# Mutating a helical minibinder against a DUF2059 domain protein

The target is a DUF2059 domain-containing protein from Alteromonadales.

Target sequence: MKVRILLLTLLCITFGAQAETKASRESVEKLMMLTDVSKIMDAMQGQVSTMFNNMATQMNISEPERPAFEKYMGKIDQLLKKKMTWEQFKEPMINVYLKHFNQHEIDGLIEFYKSDVGKSMTQKMPLVMQDSMMAGQQAMRSLMPEIQAIAQEMQGEIQQARQQDGE

Starting binder, an 86-residue minibinder: GRPEYLQIALEILVEAMLLMLFTPASLAKEVLEEYIEKARKTFEKPGSEEAEEMFEEAKKTLRSQYEQVMEFHFEQSKKYPLFFPQ

Modelled complex:
């Protein structure tokens, strides 16, 4: 009995150790390729360009100042396009995933994103989010009669309080 | 005068924008507040009306940058939830 209990305890310990196996760099890179994450850097470059255009308007740049402002903003934009690339950020991003995920978790994510269901979810998730927002708007519209009734009660109490002060 | 103030404001605004873009959404407000304070200290030293006006323009622009970054992070979280958690 004691030997059998000790053997089961040793098996539980070994299972726990396997669950914490450190992920390989290659497996994390594979996951990132499957999810097409390199396009995030393109999206960030686009956002930077948009915010630069908005900055000129917001800072009230005068007509004499505009040629120099646009020239130097263009230089900064071109520098960031050269430096804000997937190749510059791949290794730091891999290290972040290695810090937080073990090999078992990365393997599971790889298998999911390779599957037809994983591909379908990736393509459909924006639609699900949009339709969920629309469903929430419809639910809010169904509450508006009750909110309006509460607001009418408040208006009546405020009106009555103002009449009593005026009297 | 204004050429120097515009250069300094541009440096502050670009640095804040890049930091907010690469900062998790939950921490971006701390970056905004830090850079508003940095701008205030920077433009307080000259004490001129032009410096005060540049600070107010920079502060308004920093707040607009924060709103644009928060909107960008939200839109990206729909496509890349592993990289832009809410």
């Amino acid at each position: 009995m004691k030997v059998r209990i000790l053997l089961l305890t040793l098996l539980c310990i070994t299972f726990g150790a396997q669950a914490e196996t450190k992920a390989s760099r290659e497996s994390v890179e594979k996951l990132m390729m499957l999810t097409d994450v390199s396009k995030i850097m393109d999206a960030m470059q686009g956002q930077v360009s948009t915010m630069f255009n908005n900055m000129a308007t917001q800072m009230n740049i005068s007509e004499p100042e505009r040629p120099a402002f646009e020239k130097y903003m263009g230089k900064i934009d071109q520098l960031l396009k050269k430096k804000m690339t997937w190749e510059q950020f791949k290794e730091p991003m891999i290290n972040v995933y290695l810090k937080h995920f073990n090999q078992h978790e990365i393997d599971g994510l790889i298998e999911f994103y390779k599957s037809d269901v994983g591909k379908s979810m990736t393509q459909k998730m924006p639609l699900v989010m949009q339709d969920s927002m629309m469903a929430g708007q419809q639910a809010m519209r169904s509450l508006m009669p009750e909110i309006q009734a509460i607001a009418q009660e408040m208006q009546g109490e405020i009106q009555q309080a103002r009449q009593q002060d005026g009297e | 005068g204004r050429p120097e103030y515009l250069q300094i404001a541009l440096e502050i605004l670009v640095e804040a924008m890049l930091l907010m873009l690469f900062t998790p959404a939950s921490l971006a407000k701390e970056v905004l507040e830090e850079y508003i304070e940095k701008a205030r200290k920077t433009f307080e030293k000259p004490g001129s009306e032009e410096a005060e006006e540049m600070f107010e323009e920079a502060k308004k622009t920093l707040r607009s940058q924060y709103e644009q970054v928060m909107e960008f992070h939200f839109e990206q979280s729909k496509k890349y939830p592993l990289f832009f958690p809410q």

Every structure and every binding outcome described here was computed, not measured in a laboratory.

## Phe72Val, Tyr80Gln and Phe83Val

This mutant changes Phe72 on the binder's helix 3 and Tyr80 and Phe83 in its C-terminal loop. The calculation strongly disfavors it, and the starting design remains the current lead. In that design, Phe72 lies against the target's Ala43, Met44 and Gln47, Tyr80 covers Ile40, and Phe83 reaches Val37, Ile40, Met93 and Tyr97. The mutant has no reliable modelled placement, so its new contacts can't be read. All three substitutions remove an aromatic ring from a largely greasy surface, which may be the problem, but their effects can't be separated.

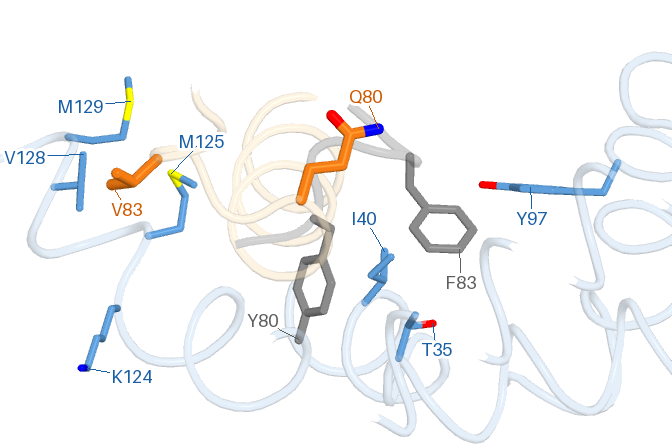
Phe83Val and Tyr80Gln, with the mutant laid onto the earlier design's pose, near the target's Thr35, Ile40, Tyr97 and Met125; the old side chains are gray, the new ones orange and the target's residues blue. The close-ups each come from a single predicted structure, whose polar contacts are dashed; a bond that most other predictions lack is treated as absent in the text.

## Leu82Phe

One loop residue changes here, next door to Phe83. The mutant is predicted to bind about as well as the current lead, which stays in place. Leu82 only grazes the target's Tyr97 and Tyr113, and the phenylalanine keeps just a light touch on Tyr113. With so little contact before or after, a flat result is unsurprising.

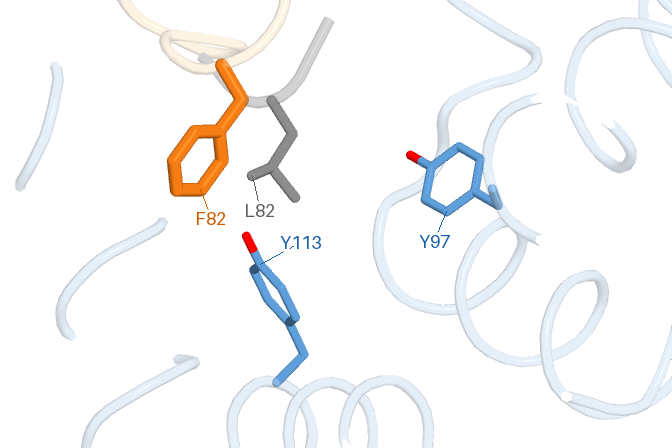
Leu82Phe beside the target's Tyr97 and Tyr113.

## Arg2Phe, Met17Tyr and Gln68Asp

Two substitutions fall on helix 1 and one on helix 3. Predicted affinity drops sharply, and the lead is unchanged. Before the change, Arg2 forms a salt bridge with the target's Glu65, Met17 nestles among Val48, Met51 and Phe52, and Gln68 hydrogen-bonds to Asn54 while touching Met51. The mutant's position on the target is too uncertain to compare contacts. Arg2Phe does give up the positive charge that pairs with Glu65, a plausible cost, though any of the three changes could be responsible.

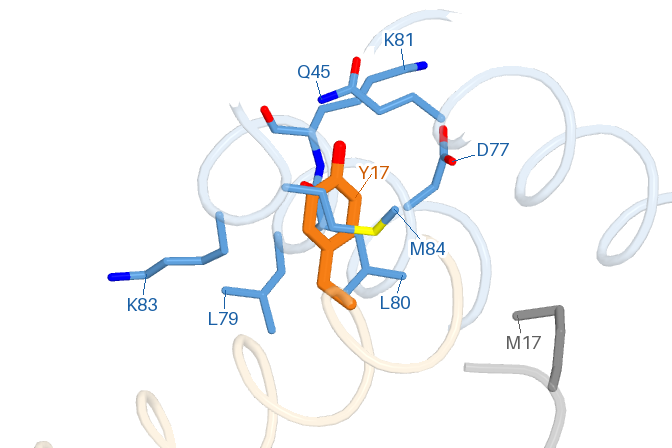
Met17Tyr, with the mutant laid onto the earlier design's pose, near the target's Gln45, Leu79, Leu80 and Met84.

## Glu57Leu

This single substitution is on helix 3, facing the target's Met59. It is predicted to bind better, and the mutant becomes the current lead. Residue 57 meets Met59 both before and after, so what changes is the character of the contact: a charged side chain gives way to a greasy one, probably a better match for methionine. The loop also resettles in the model, with Leu82 now against the target's Leu31, and Phe83 gaining Met32 and Thr35 while leaving Ile40.

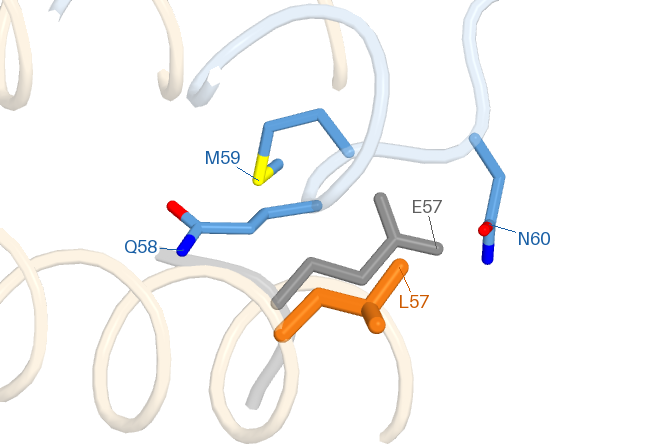
Glu57Leu beside the target's Gln58, Met59 and Asn60.

## Ala16Phe, Lys78Val and Leu82Phe

Leu82Phe returns, now on the Glu57Leu background and joined by changes on helix 1 and helix 3. The modelled interface improves, and this mutant takes over as the current lead. Lys78 already lies along the target's Pro126 and Met129; Val78 keeps both and adds Met125. Phe82 retains Leu31, Tyr97 and Leu109, along with the hydrogen bond from its backbone to Tyr97, and trades Tyr113 for Phe101. Residue 16 has no lasting contact with the target in either version. Replacing a charged lysine with valine beside greasy residues may help, but the gain belongs to the trio, since no mutant separates them on this background.

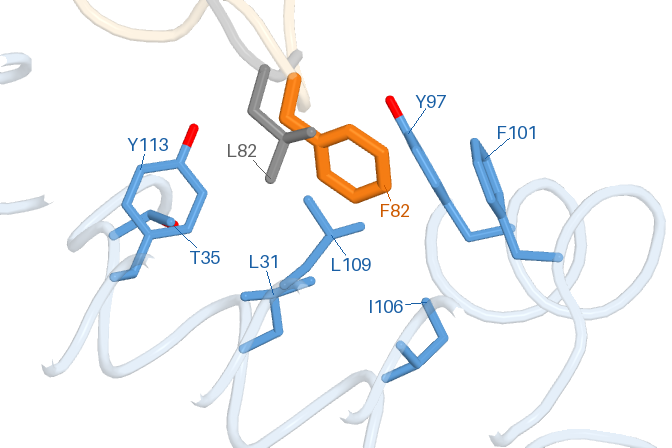
Leu82Phe among the target's Leu31, Tyr97, Phe101, Leu109 and Tyr113.

## Leu6Ala, Leu10Asn and Phe22Leu

All three positions are on helix 1. The calculation sees no real difference from the current lead, which is kept. Leu6 had covered the target's Ile61, and Ala6 loses it. Leu10 had sat on Met73, while Asn10 turns to Met55. Phe22 had touched Met44 and Phe89, and Leu22 keeps only Met44. Arg2 also lets go of Glu65 and Asn60. Val14 picks up Met55 and Tyr72, which might offset some of this, but the contacts don't fully explain why so many losses cost so little.

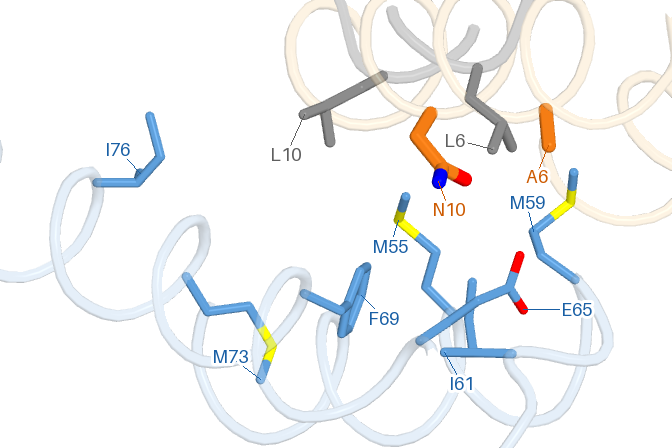
Leu10Asn and Leu6Ala near the target's Met55, Ile61, Glu65 and Met73.

## Phe74Leu, Val78Ile and Phe83Asn

Two helix 3 residues and the loop's Phe83 change together. The mutant is predicted to bind worse, so the lead stands. Phe83 had spanned the target's Leu31, Met32, Thr35, Val37, Met93 and Tyr97; Asn83 keeps only Val37 and a hydrogen bond to Tyr97. Leu74 retains a faint touch on Met133 where Phe74 had held Met129 as well, and Ile78 loses Met125. One new hydrogen bond probably can't repay the lost greasy contact, though the three changes share the blame.

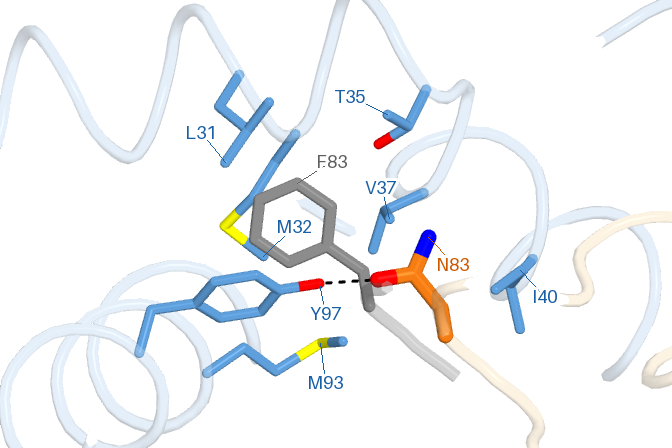
Phe83Asn among the target's Leu31, Met32, Val37, Met93 and Tyr97.

## Leu13Met, Met17Tyr and Gln65Val

This mutant revisits Met17 on helix 1, along with Leu13 on the same helix and Gln65 on helix 3. Predicted affinity decreases, and the lead is retained. Tyr17 holds on to the target's Val48 and Met51 and gains Gln47, with its side chain hydrogen-bonding to the backbone of Gln47 and Val48, but it loses Phe52. Met13 barely meets Met55 and no longer reaches Met59. Val65 still touches Met51, as Gln65 did. The added hydrogen bonds evidently don't make up for whatever the trio gives away.

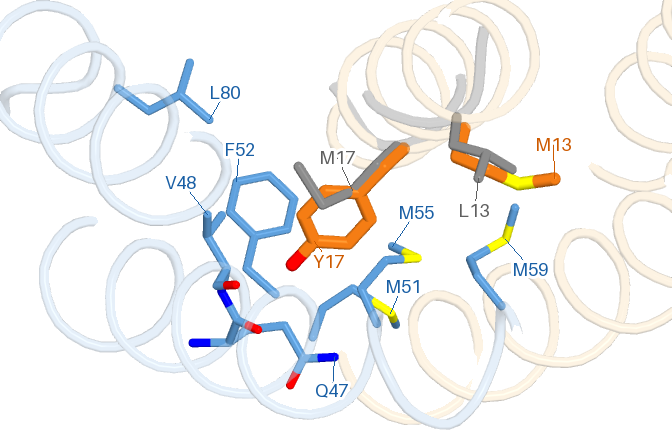
Met17Tyr and Leu13Met near the target's Val48, Met51, Phe52, Met55 and Met59.

## Gln65Ile, Val78Phe and Phe82Pro

Here two helix 3 positions change along with Phe82 in the loop. The calculation disfavors this mutant heavily, and the lead holds. The whole binder shifts on the target. Phe78 loses Met125, Pro126 and Met129; Pro82 loses Leu31, Tyr97, Phe101 and Leu109, together with the backbone hydrogen bond to Tyr97; Ile65 ends up against Ala139 instead of Met51. Proline has no aromatic ring to fill Phe82's place, which may contribute, but the shift can't be pinned on one substitution.

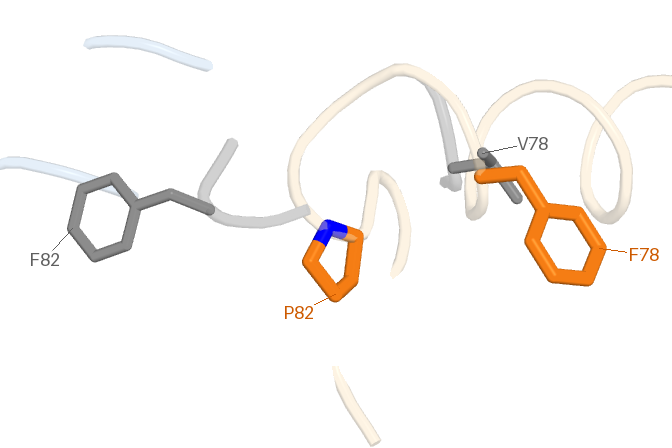
Phe82Pro and Val78Phe, with the old binder laid onto the new pose; no target residue is close enough to be drawn.

## Tyr80Arg

Tyr80, in the loop, changes alone. This mutant is predicted to bind far worse, leaving the lead in place. Tyr80 had rested on the target's Val37 and Ile40. Arg80 has no stable contact, and the binder moves, with Arg2 leaving Glu65, Phe74 leaving Met133 and Phe83 leaving Leu31. A positive charge is likely a poor replacement for an aromatic ring against valine and isoleucine.

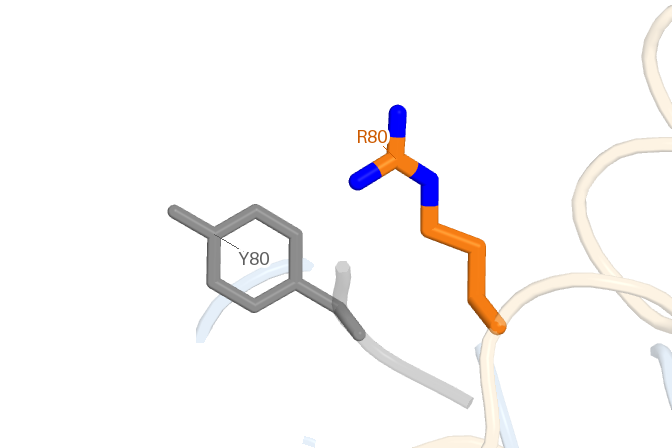
Tyr80Arg, with the old binder laid onto the new pose; no target residue is close enough to be drawn.

## Phe72Tyr, Pro81Leu and Phe83Ala

One helix 3 residue and two loop residues are replaced. The modelled interface deteriorates badly, and the lead is untouched. Phe72 had covered Ala43, Met44 and Gln47 on the target, Phe83 its broad greasy patch, and Pro81 had only brushed Tyr113. No trustworthy placement emerges for the mutant. Alanine is far too small to span what Phe83 covered, a likely contributor, while the shares of Phe72Tyr and Pro81Leu remain unknown.

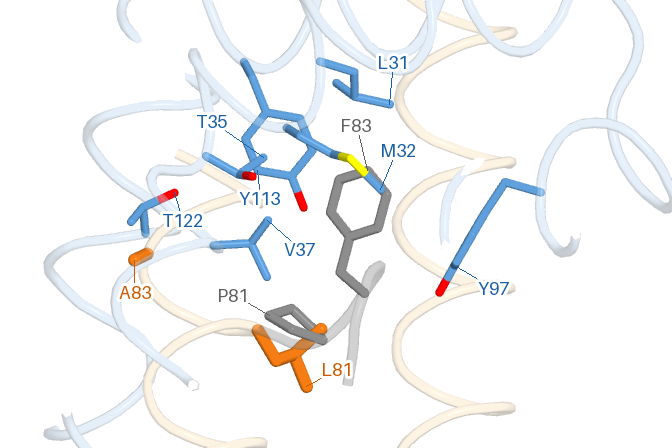
Phe83Ala and Pro81Leu, with the mutant laid onto the earlier design's pose, near the target's Leu31, Met32, Val37, Tyr97 and Tyr113.

## Pro3Ala, Leu21Phe and Tyr80Phe

Two helix 1 changes accompany a gentler swap at Tyr80. Predicted binding is essentially level with the current lead, which remains. Phe80 keeps the target's Val37 and Ile40 and adds Asp36. Phe21 makes firmer contact with Met44 and Val48 and gains Gln47, while residue 3 touches nothing steadily in either version. Elsewhere, Thr61 loses Met59 and Phe84 loses Met44. Phe80 keeps the aromatic ring, which may be why this change is tolerated.

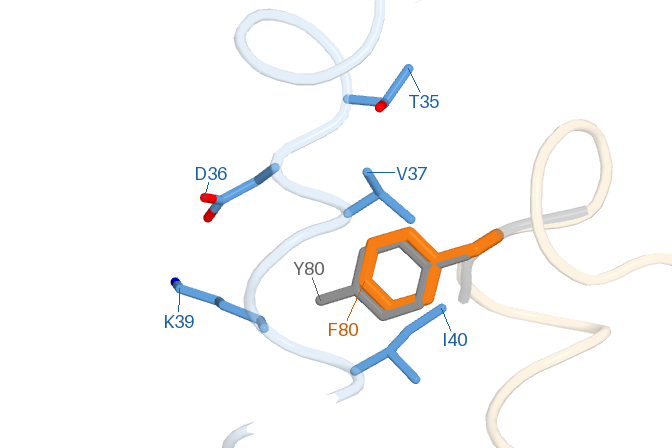
Tyr80Phe near the target's Thr35, Asp36, Val37 and Ile40.

## Met17Val, Gln65Ile and Phe72Asn

These substitutions all fall on the helices. The mutant is predicted to bind much worse, and the lead carries on. Val17 keeps the target's Met51 and Phe52 but loses Val48. Ile65 only skims Met51 and Met55. Asn72 retains Gln47 but gives up Ala43 and Met44, as might be expected when a polar side chain replaces a greasy ring. Which change does the most harm is not resolved.

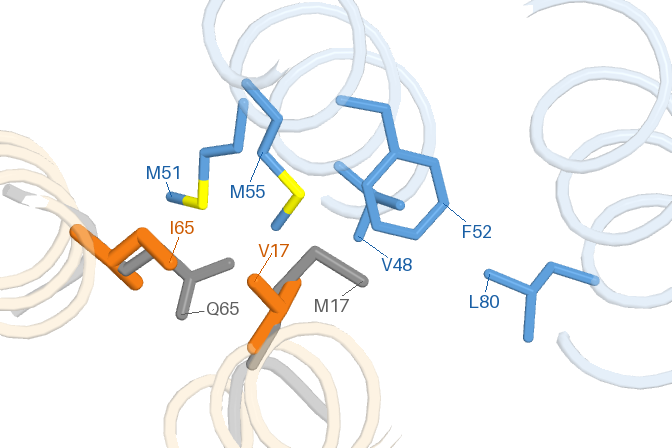
Met17Val and Gln65Ile near the target's Val48, Met51, Phe52 and Met55.

## Ala58Val, Phe74Met and Tyr80Ala

Two helix 3 substitutions join another at Tyr80. The calculation disfavors the combination, so the lead is kept. Ala80 still meets the target's Ile40 and gains Asp36, but loses Val37. Met74 has no steady contact where Phe74 had Met129 and Met133, and Val58 grazes Met59 just as Ala58 did. Both Phe74 and Tyr80 lose an aromatic ring, a reasonable but unseparated explanation.

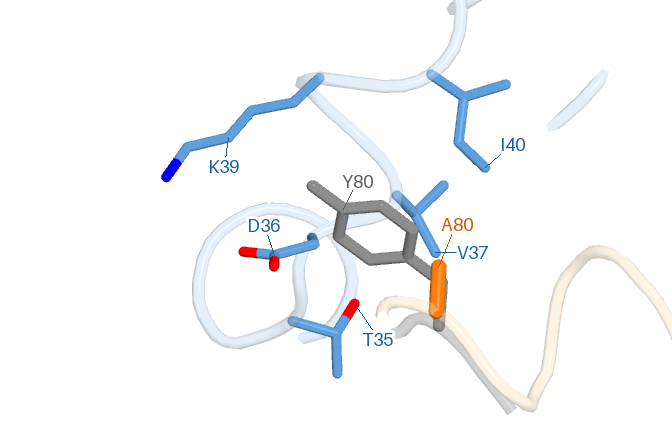
Tyr80Ala near the target's Thr35, Asp36, Val37 and Ile40.

## Phe83Leu

Phe83 now changes alone, to another greasy residue. Predicted affinity falls, and the lead survives. Leu83 keeps the target's Val37, Met93 and Tyr97 but loses Leu31, Met32 and Thr35. Leucine is greasy enough, yet probably too small to cover the whole patch.

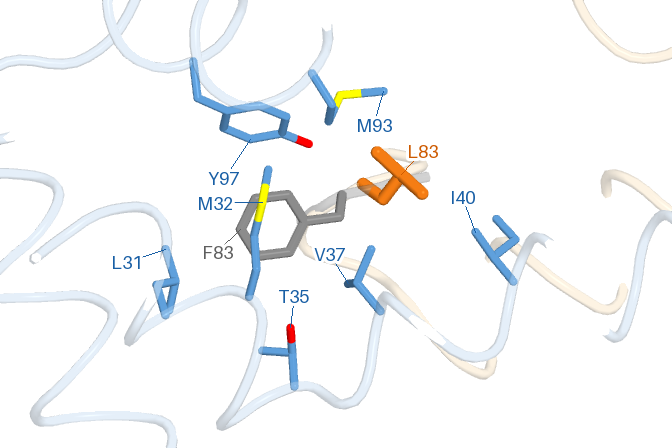
Phe83Leu among the target's Leu31, Met32, Thr35, Val37, Met93 and Tyr97.

## Phe22Ser

This helix 1 substitution swaps a ring for a small polar side chain. The prediction hardly moves, and the lead is not replaced. Phe22 had touched the target's Met44 and Phe89, and Ser22 holds neither. The contacts alone don't explain why that loss is so cheap.

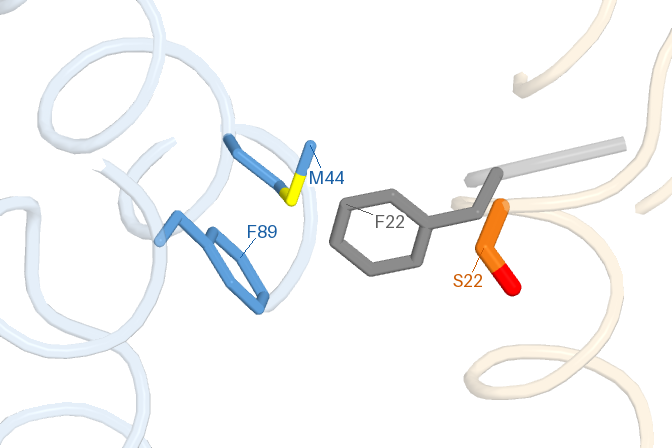
Phe22Ser beside the target's Met44 and Phe89.

## Phe83Ser

Phe83 again changes alone, this time to serine. The mutant is predicted to bind worse, and the lead stays. Only faint touches on the target's Val37, Ile40 and Tyr97 remain, and Arg2 also leaves Glu65. Serine is both small and polar, which suits this greasy patch poorly.

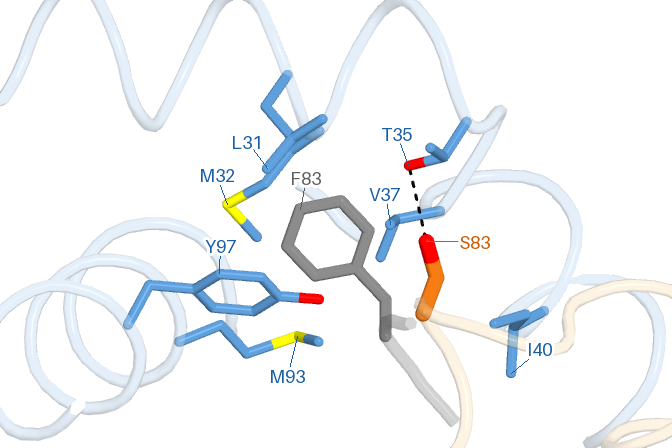
Phe83Ser among the target's Leu31, Met32, Thr35, Val37, Met93 and Tyr97.

## The best design overall

The best design is the one carrying Glu57Leu, Ala16Phe, Lys78Val and Leu82Phe. It is predicted to bind far better than the starting binder.

Final sequence: GRPEYLQIALEILVEFMLLMLFTPASLAKEVLEEYIEKARKTFEKPGSEEAEEMFELAKKTLRSQYEQVMEFHFEQSVKYPFFFPQ

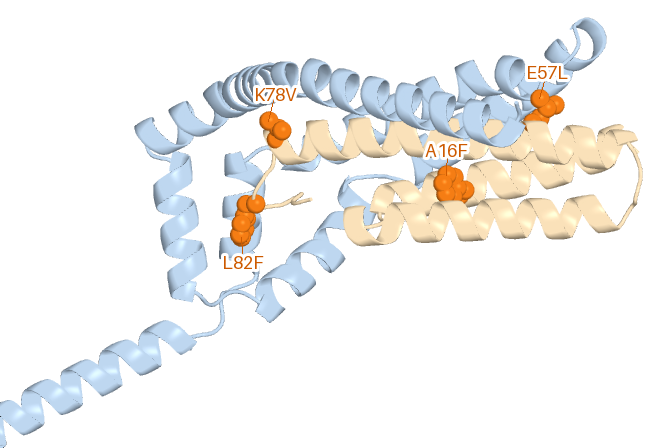
The whole final complex, with the target in pale blue, the binder in pale orange and the side chains that differ from the start as orange spheres.

## What this target wants from a binder

The predictions favor a large aromatic side chain at position 83, over the target's Leu31, Met32, Thr35, Val37, Met93 and Tyr97. This is the best-supported lesson: leucine and serine each do worse alone, and every combination that replaces Phe83 also loses ground.

Position 80, over Val37 and Ile40, appears to want an aromatic ring too. Arginine alone is very costly, while phenylalanine is tolerated in company. Glutamine and alanine appear only in losing combinations.

On helix 3, a greasy residue at 57 suits Met59 better than glutamate does. Valine at 78 and phenylalanine at 82 belong to a winning trio, but their separate shares are unknown, and Leu82Phe alone made no difference in the starting design. Phe72, against Ala43, Met44 and Gln47, and Met17, on helix 1 against Val48, Met51 and Phe52, look worth keeping, though both were tested only in combinations.

Position 22 is forgiving, even of serine. The contacts of Leu6 and Leu10 also seem expendable, on the evidence of a single combined mutant.

What to avoid, then, is charge at position 80 and small or polar side chains at 83. Nor should a new hydrogen bond be expected to pay for lost greasy contact: the mutants that gained one through Asn83 or Tyr17 were still predicted to bind worse.